The binder covers a stretch of beta sheet, along with the loops at its rim, on a putative AsnC family transcriptional regulator from Nitrososphaerota. It is an 86-residue minibinder that pairs its first strand with a target strand and lays its second helix across the sheet's face. Every structure and binding outcome here is a computed prediction, not a measurement.

Target sequence: MTKAFVLINTDSGLEKLVHEEIKSLNGVKAVYDLYGEYDLMVVIEQDTDKDVAEVVSWELRKVKGIRSTNTMVVAK

Starting binder: GPAARVREDGEPPNINIRISIAPRDDARWLREAIPNLRAKIARGESARRLVLNPGVSVENLNEDGELTPRTQKAVLIVLQVLLAQQ

Predicted complex (target, then binder):
């Protein structure tokens, strides 16, 4: 089980729309609203690092209104 | 014009931050790392890699990348979530 956290900035005014769309994606465990320098944090849990990378690369790309992402992978 | 088409599909960056946690005593190491990271943020320190204690380190995997105070604040949130999931 591999865990990753994706910090997201959205286009202005699209925070709620992007949140709800990401929440429905396969491979996404949770989405949190943030205040400050990032708008959202996405929690991804998958069996392998490769599966995490696929969620980040393919599923998140389907969502309009994402301006930038910063992905943090947890290694043990 | 086609501004929406120029946006490049909101292409996300590559995975670029690694948080490394010792396989044993991870709850203790996480709990102790949080105040250490807060102190580093307060000093305004930037580095490619931060060792918070013997069991927790953070690094930017991008060539020439740094862990700025902005990124360190994001790491702090993640450490707190990881600790809460114990």

Each candidate is made from the best design so far, called the parent, and compared with it.

## Val75 to Tyr

Val75, on the binder's second helix, rests against target Met72. Would tyrosine here loosen the binder's grip?

Yes, the predicted grip is far weaker. No reliable bound arrangement emerges, perhaps because the ring cannot fit where valine sits.

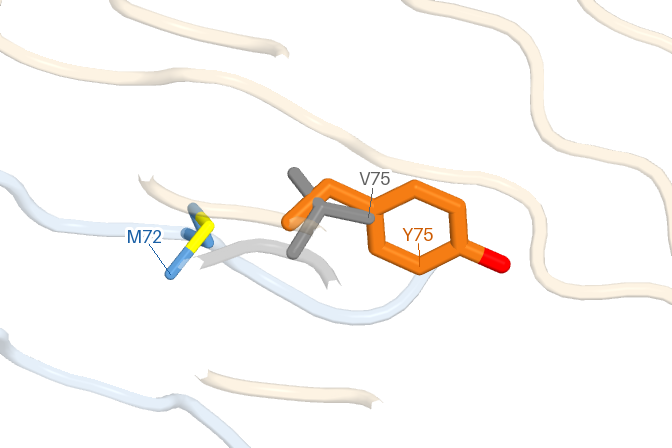
Val75 to Tyr beside target Met72, with the old side chain gray, the new one orange and the target's residues blue. Only one of the repeated predictions is pictured each time, with dashes for its possible hydrogen bonds; the text counts only contacts that most of the models share.

## Pro12 to Lys

Binder Pro12 lies in a loop and makes no lasting target contact. Is it true that a lysine version binds about as well as the parent?

It is, as modelled. Lysine finds no steady partner either, and the parent stays.

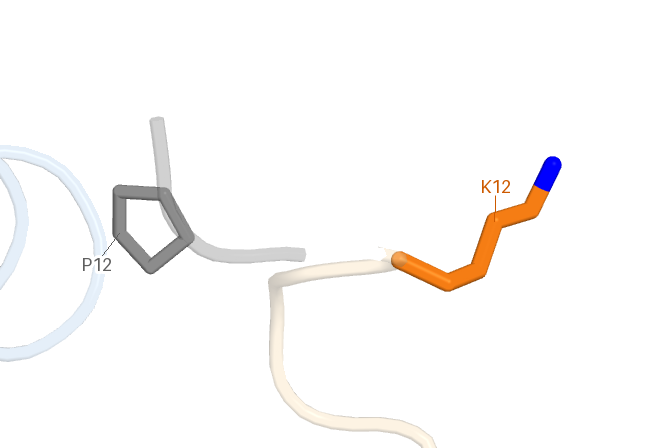
Pro12 to Lys, with the old binder overlaid on the new pose and no target residue near enough to draw.

## Ile21 to Trp

On the binder's strand, Ile21 touches target Val74 and forms a backbone hydrogen bond with target Ala75. Does tryptophan make binding tighter?

No, predicted binding is weaker. Trp21 keeps both contacts and reaches target Lys76, but the binder shifts, and its Arg70 and Ala74 lose contacts. Accommodating the large ring probably disturbs the helix's fit.

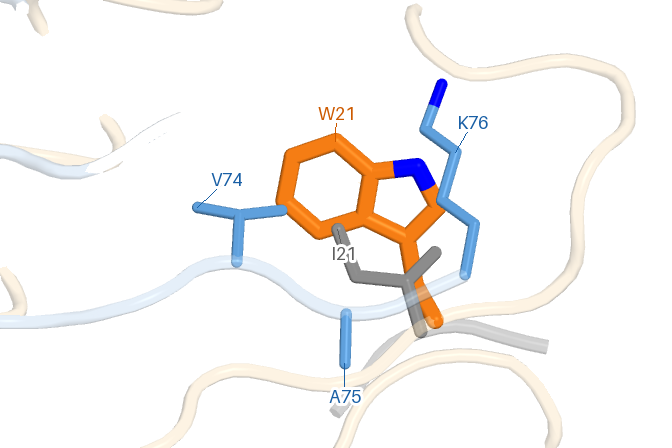
Ile21 to Trp with target Val74, Ala75 and Lys76.

## Val78 to Leu

Val78, in the binder's second helix, leans on target Phe5. How does leucine look for binding?

Very poor: computed binding falls sharply. Leu78 touches target Phe5 and Met72, while binder Val75 loses Met72 and binder Val81 loses Phe5. The longer side chain seems to crowd out its neighbours.

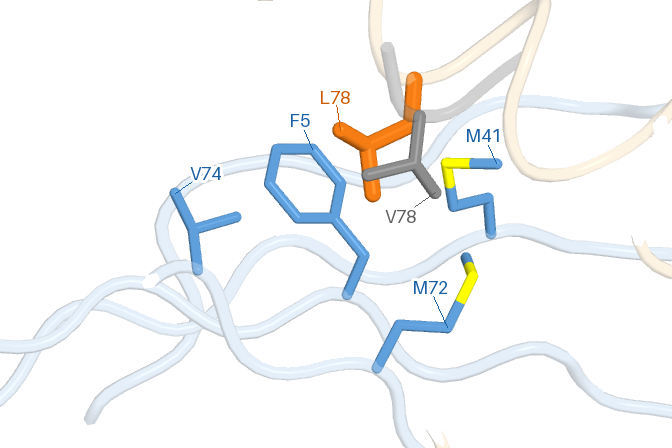
Val78 to Leu among target Phe5, Met41, Met72 and Val74.

## Asp9 to Thr and Ile19 to Thr

Binder loop residue Asp9 grazes target Arg61. Ile19, on the binder's strand, meets target Met72 and bonds to the backbone of target Val73 and Ala75. Would you keep threonine at both positions?

Drop the pair, since predicted binding suffers. Thr9 has no stable contact, Thr19 only brushes target Val74, and the binder shifts and loses several strand hydrogen bonds. Losing hydrophobic Ile19 is the likelier cause, though neither change is tested alone.

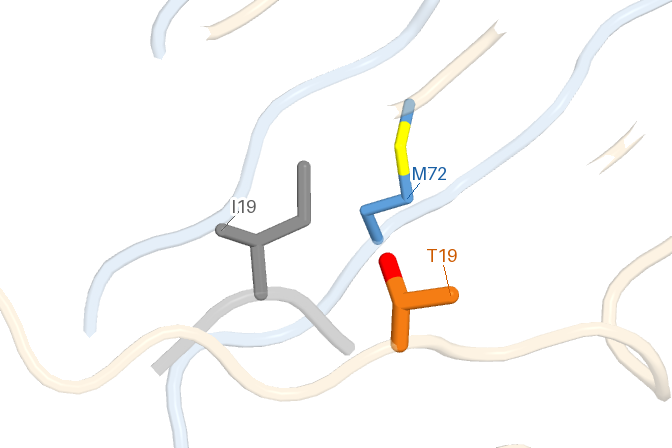
Ile19 to Thr near target Met72, with the old binder overlaid on the new pose.

## Glu11 to Trp and Val78 to Tyr

Binder Glu11 sits in a loop without a steady partner, and binder Val78 touches target Phe5. Would tryptophan at 11 and tyrosine at 78 cost the binder its grip?

Yes, the expected grip loosens greatly, and no dependable pose is found. Crowding at 78 would agree with the leucine result, but Trp11 may contribute.

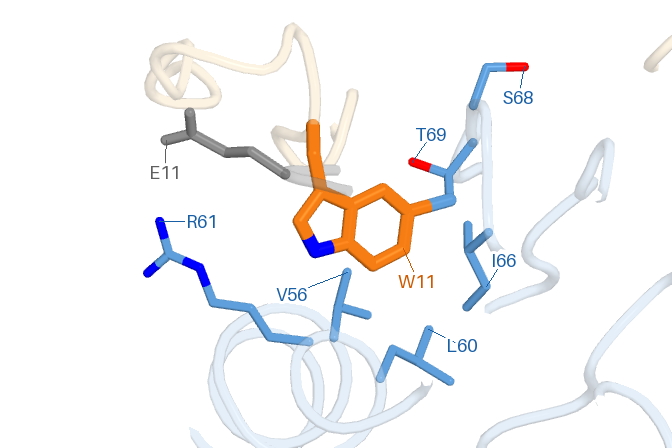
Glu11 to Trp with target Val56, Leu60, Arg61, Ile66, Ser68 and Thr69.

## Gln85 to Glu

Near the end of the binder's second helix, Gln85 hydrogen bonds to target Lys3. True or false: glutamate leaves binding about the same?

False, because predicted binding improves. Glu85 forms a salt bridge with that lysine, suggesting a benefit from adding opposite charge at nearly the same size. Binder Asn14 and Arg18 also gain contacts. This candidate becomes the parent.

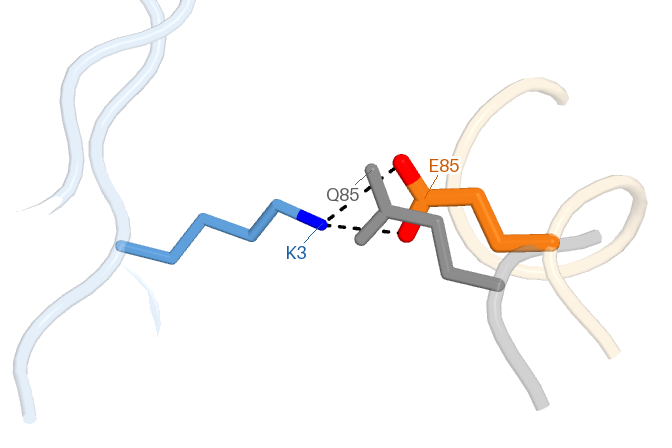
Gln85 to Glu beside target Lys3.

## Val81 to Ala

One helical turn earlier, binder Val81 lies against target Phe5 and Met41. Does an alanine version bind more tightly than the parent?

Yes, it is predicted to. Ala81 retains only the Met41 contact, and binder Asn14 and Ala74 each lose one, so the contacts do not explain the gain. A smaller residue may let the helix settle more comfortably. Ala81 is carried forward with Glu85.

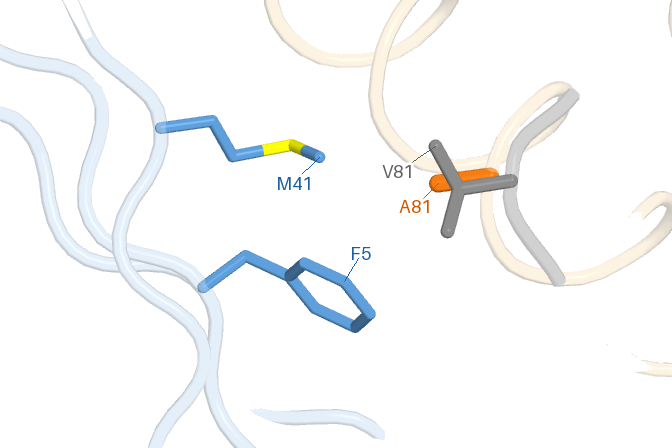
Val81 to Ala with target Phe5 and Met41.

## Arg7 to Thr

Arg7, in a binder loop, sits near another positive charge, target Arg61. How does threonine look here?

Unremarkable, with computed binding essentially unchanged. Thr7 makes no lasting contact, and any repulsion it removes is probably minor. Arg7 stays.

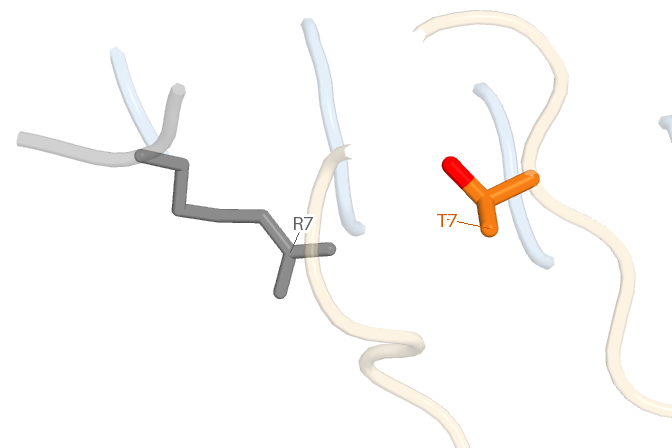
Arg7 to Thr, with the old binder overlaid on the new pose and no target residue near enough to draw.

## Ile15 to Val and Asp26 to Glu

Ile15, on the binder's strand, touches target Ala53 and Val73, while Asp26, on its first helix, forms a salt bridge with target Lys76. Are valine at 15 and glutamate at 26 worth keeping?

They are: modelled binding improves, and both enter the parent. Glu26 preserves the bridge. Val15 touches target Asn70 and makes backbone bonds to target Thr69 and Thr71, as binder Asn14 and Asn16 give up their bonds to Thr71. Binder Pro13 also pairs with Thr69, and binder Glu8 bridges to target Arg67. Longer strand pairing may explain the gain, but neither change can be credited alone.

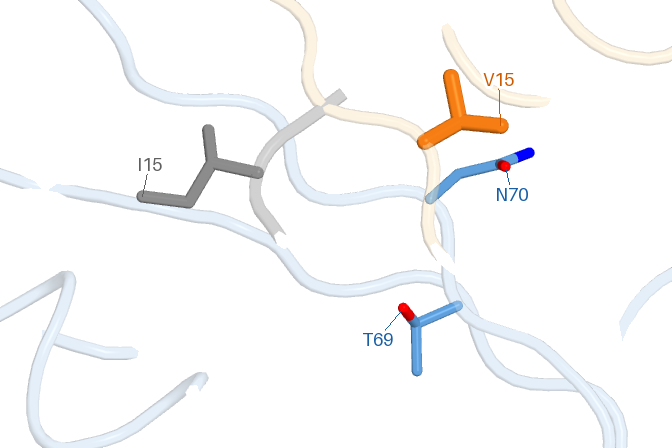
Ile15 to Val by target Thr69 and Asn70, with the old binder overlaid on the new pose.

## Lys73 to Arg

From the binder's second helix, Lys73 forms a salt bridge with target Glu37. Would arginine weaken the grip?

No, the predicted grip stays about the same. Arg73 keeps the bridge and lies against the glutamate, so either positive residue appears to serve. The parent keeps lysine.

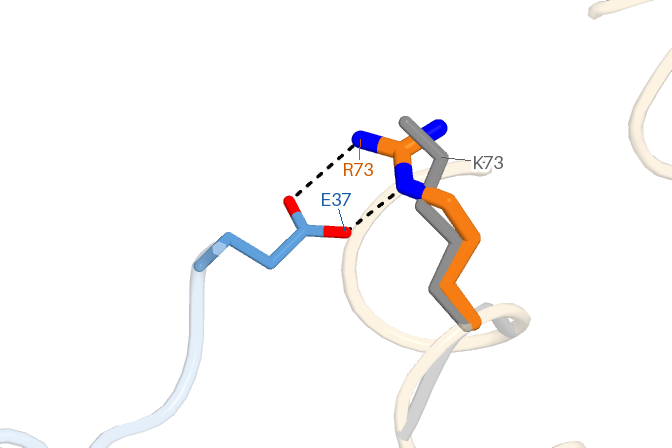
Lys73 to Arg beside target Glu37.

## Arg70 to Phe

On the same helix, binder Arg70 hydrogen bonds to target Asn9 and Tyr38 and rests on the tyrosine. Is it true that phenylalanine does about equally well?

True, by prediction. Phe70 loses the side-chain hydrogen bonds but keeps a backbone bond to target Tyr38, and sits against both it and Glu37. Ring packing, or new contacts from binder Glu11 and Pro12, may compensate. The parent is unchanged.

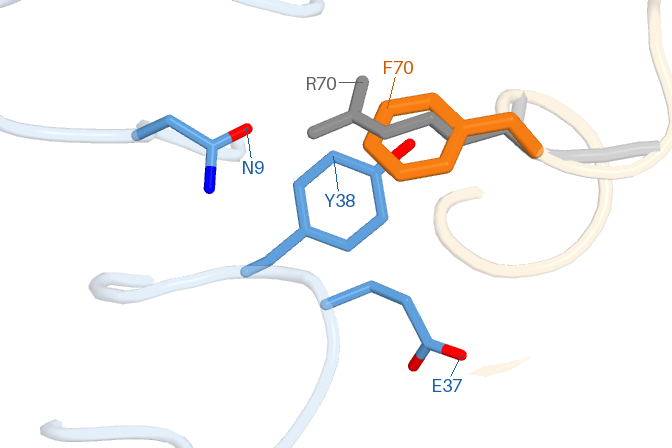
Arg70 to Phe with target Asn9, Glu37 and Tyr38.

## Ile21 to Gln

Binder Ile21 still touches target Val74 and pairs with the backbone of target Ala75. Does glutamine give tighter binding?

No, binding is expected to weaken. Gln21 trades both contacts for one with target Lys76, and the binder shifts, losing bonds to target Thr69 at the strand's other end. A flexible polar residue seems a poorer anchor than isoleucine.

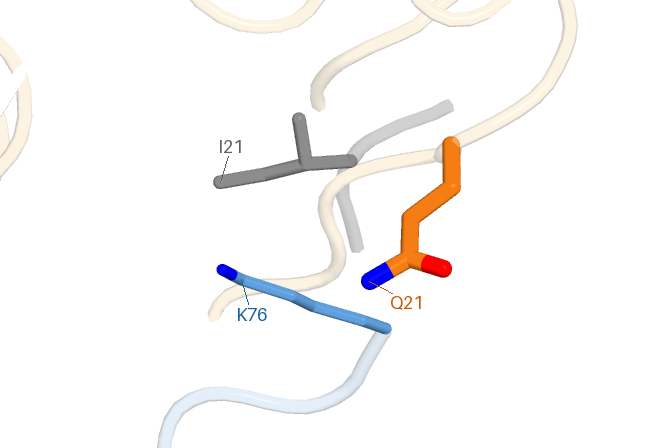
Ile21 to Gln near target Lys76, with the old binder overlaid on the new pose.

## Pro13 to Tyr

Just before the binder's strand, Pro13 makes a backbone hydrogen bond with target Thr69. What is the outlook for tyrosine?

Neutral, as modelled binding hardly moves. Tyr13 makes the same bond, which probably depends little on the side chain. The bridge from binder Glu8 to target Arg67 disappears at no evident cost. Pro13 remains.

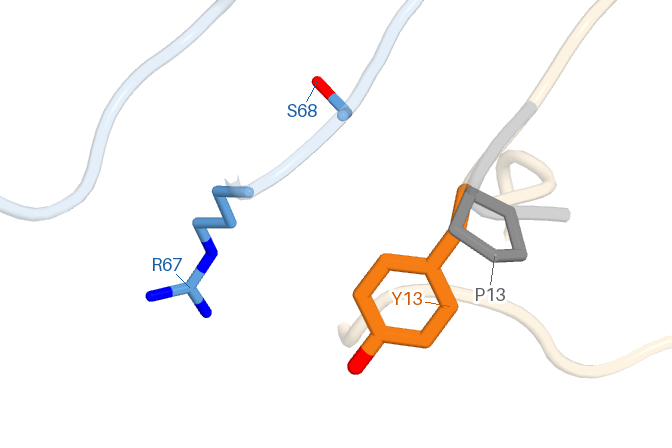
Pro13 to Tyr with target Arg67 and Ser68.

## Arg70 to Gln and Leu82 to Ile

In the binder's second helix, Arg70 engages target Asn9 and Tyr38, and Leu82 contacts target Phe5 and Val74. Would you keep or drop glutamine at 70 with isoleucine at 82?

Drop them, as predicted binding suffers badly. Gln70 only skims target Glu37 and Tyr38, Ile82 keeps leucine's partners, and binder Val15 loses its bond to target Thr69. Glutamine may cover the target loop less well than arginine or phenylalanine, or isoleucine's branching near the backbone may suit the helix poorly. The two effects cannot be separated here.

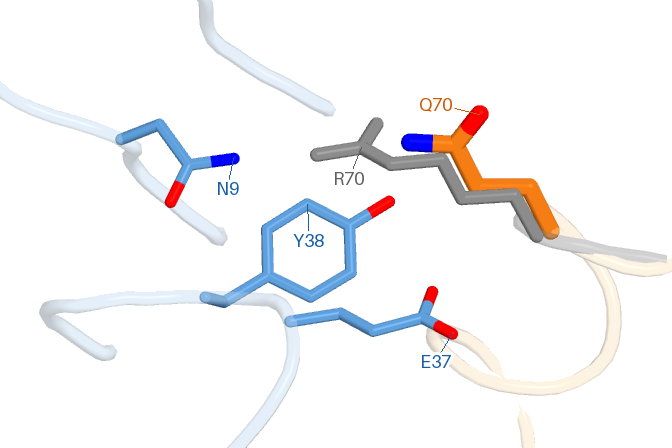
Arg70 to Gln with target Asn9, Glu37 and Tyr38.

## Ser20 to Tyr

Ser20, on the binder's strand, scarcely reaches target Ala75. Would the binder lose grip with tyrosine there?

No, the computed grip is much the same. Tyr20 does settle against that alanine, but the extra contact apparently adds little, and the change is not carried forward.

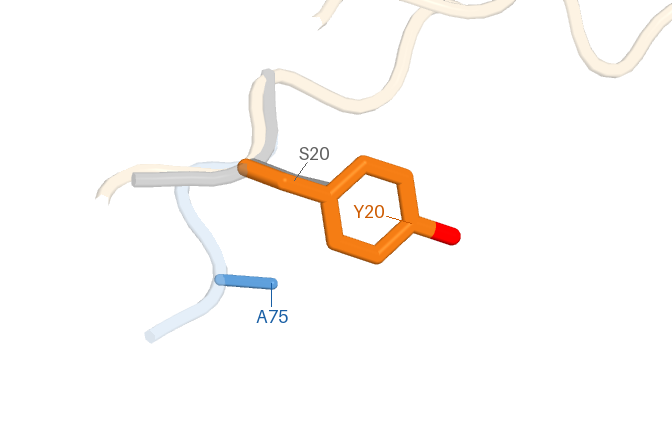
Ser20 to Tyr beside target Ala75.

## Pro13 to Trp and Ile21 to Ser

Binder Pro13 and Ile21 hold opposite ends of the paired stretch, the first at target Thr69 and the second at target Val74 and Ala75. True or false: tryptophan at 13 with serine at 21 matches the parent?

False, since predicted binding is worse. Ser21 has no steady contact, and Trp13 lands on target Val52, Ala53, Thr71 and Val73. The strand slides, pairing binder Val15 with target Val73 and binder Ile17 with target Ala75. Losing the isoleucine anchor would fit the other results at 21, though tryptophan may also pull the strand along.

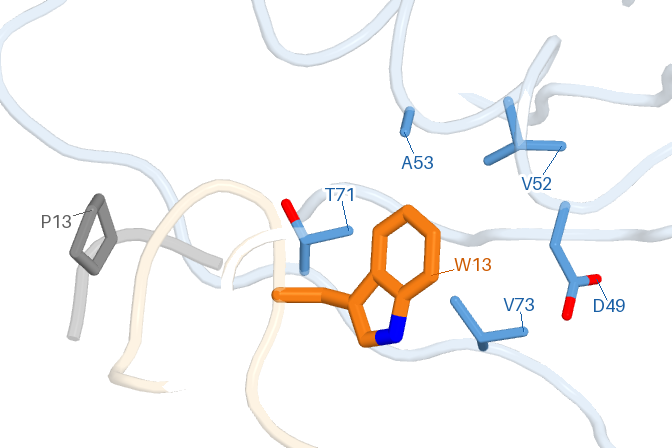
Pro13 to Trp among target Asp49, Val52, Ala53, Thr71 and Val73, with the old binder overlaid on the new pose.

## Glu63 to Pro

Glu63 lies in a binder loop with no regular target contact. Does proline tighten binding?

No, the candidate is predicted to bind about as tightly as the parent. Pro63 does not engage the target either, which likely explains the tie. Glu63 stays.

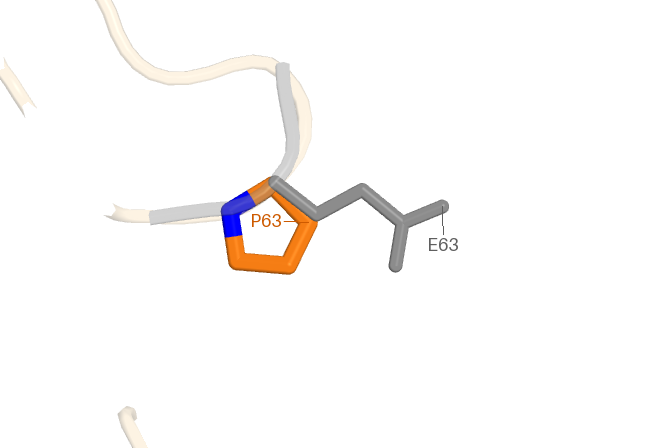
Glu63 to Pro, with no target residue near enough to draw.

## Ile77 to Phe and Glu85 to Leu

On the binder's second helix, Ile77 nestles against target Leu7 and Leu34, and Glu85 bridges to target Lys3. How do phenylalanine at 77 and leucine at 85 look together?

Very poor, with a large fall in modelled binding. Phe77 adds target Met41 to its contacts and Leu85 meets target Phe5, but the Lys3 bridge is gone, as is the one from binder Lys73 to target Glu37. Lost charge pairing and added bulk could both contribute.

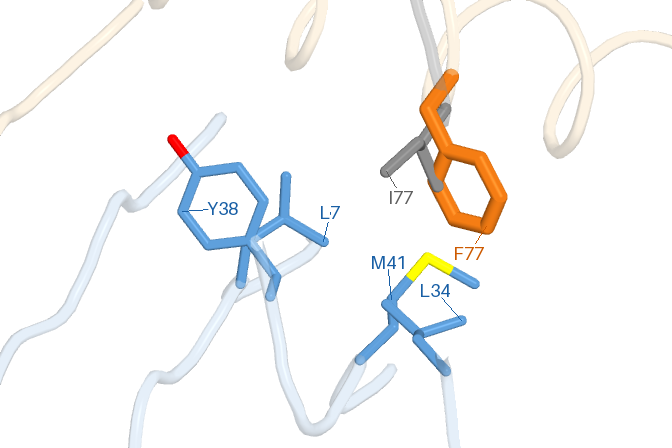
Ile77 to Phe among target Leu7, Leu34, Tyr38 and Met41.

## Which design ranks highest?

The best design carries Gln85 to Glu, Val81 to Ala, Ile15 to Val and Asp26 to Glu, and is predicted to bind far better than the start.

Final binder: GPAARVREDGEPPNVNIRISIAPRDEARWLREAIPNLRAKIARGESARRLVLNPGVSVENLNEDGELTPRTQKAVLIVLQALLAEQ

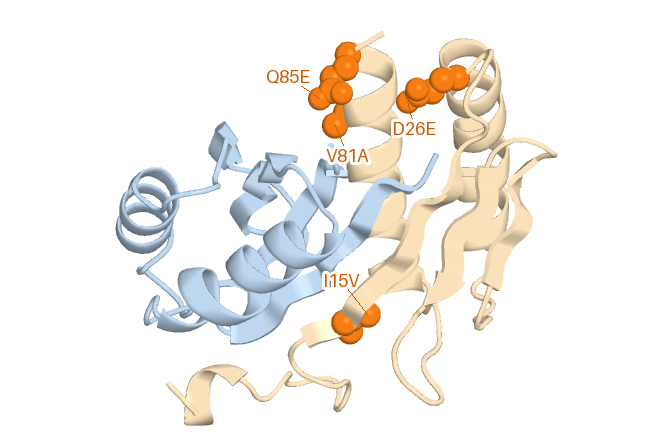
The final complex, with the target pale blue, the binder pale orange and side chains that differ from the start as orange spheres.

## What does this target want from a binder?

The predictions favor a binder strand paired along the target's backbone from Thr69 to Ala75. Binder Val15, Ile17, Ile19 and Ile21 supply both backbone bonds and hydrophobic packing, and their beta-branched side chains generally suit strands. Every candidate with a polar residue at 19 or 21, or a bulky one at 21, shifts the pose and ranks lower.

Over the target's hydrophobic patch of Phe5, Leu7, Leu34, Met41, Met72 and Val74, they favor a helix with small to medium aliphatic side chains: binder Ala74, Val75, Ile77, Val78, Ala81 and Leu82. Alanine outranks valine at 81, and extra bulk is best avoided at 75 and 78, and possibly at 77.

Around that patch they favor complementary charges, with binder Glu85 facing target Lys3, an acidic residue at 26 facing target Lys76, and lysine or arginine at 73 facing target Glu37. Binder position 70 accepts arginine or phenylalanine against target Tyr38, while glutamine there combined with isoleucine at 82 is a pairing to avoid. The single changes tried in the binder's loops make little predicted difference.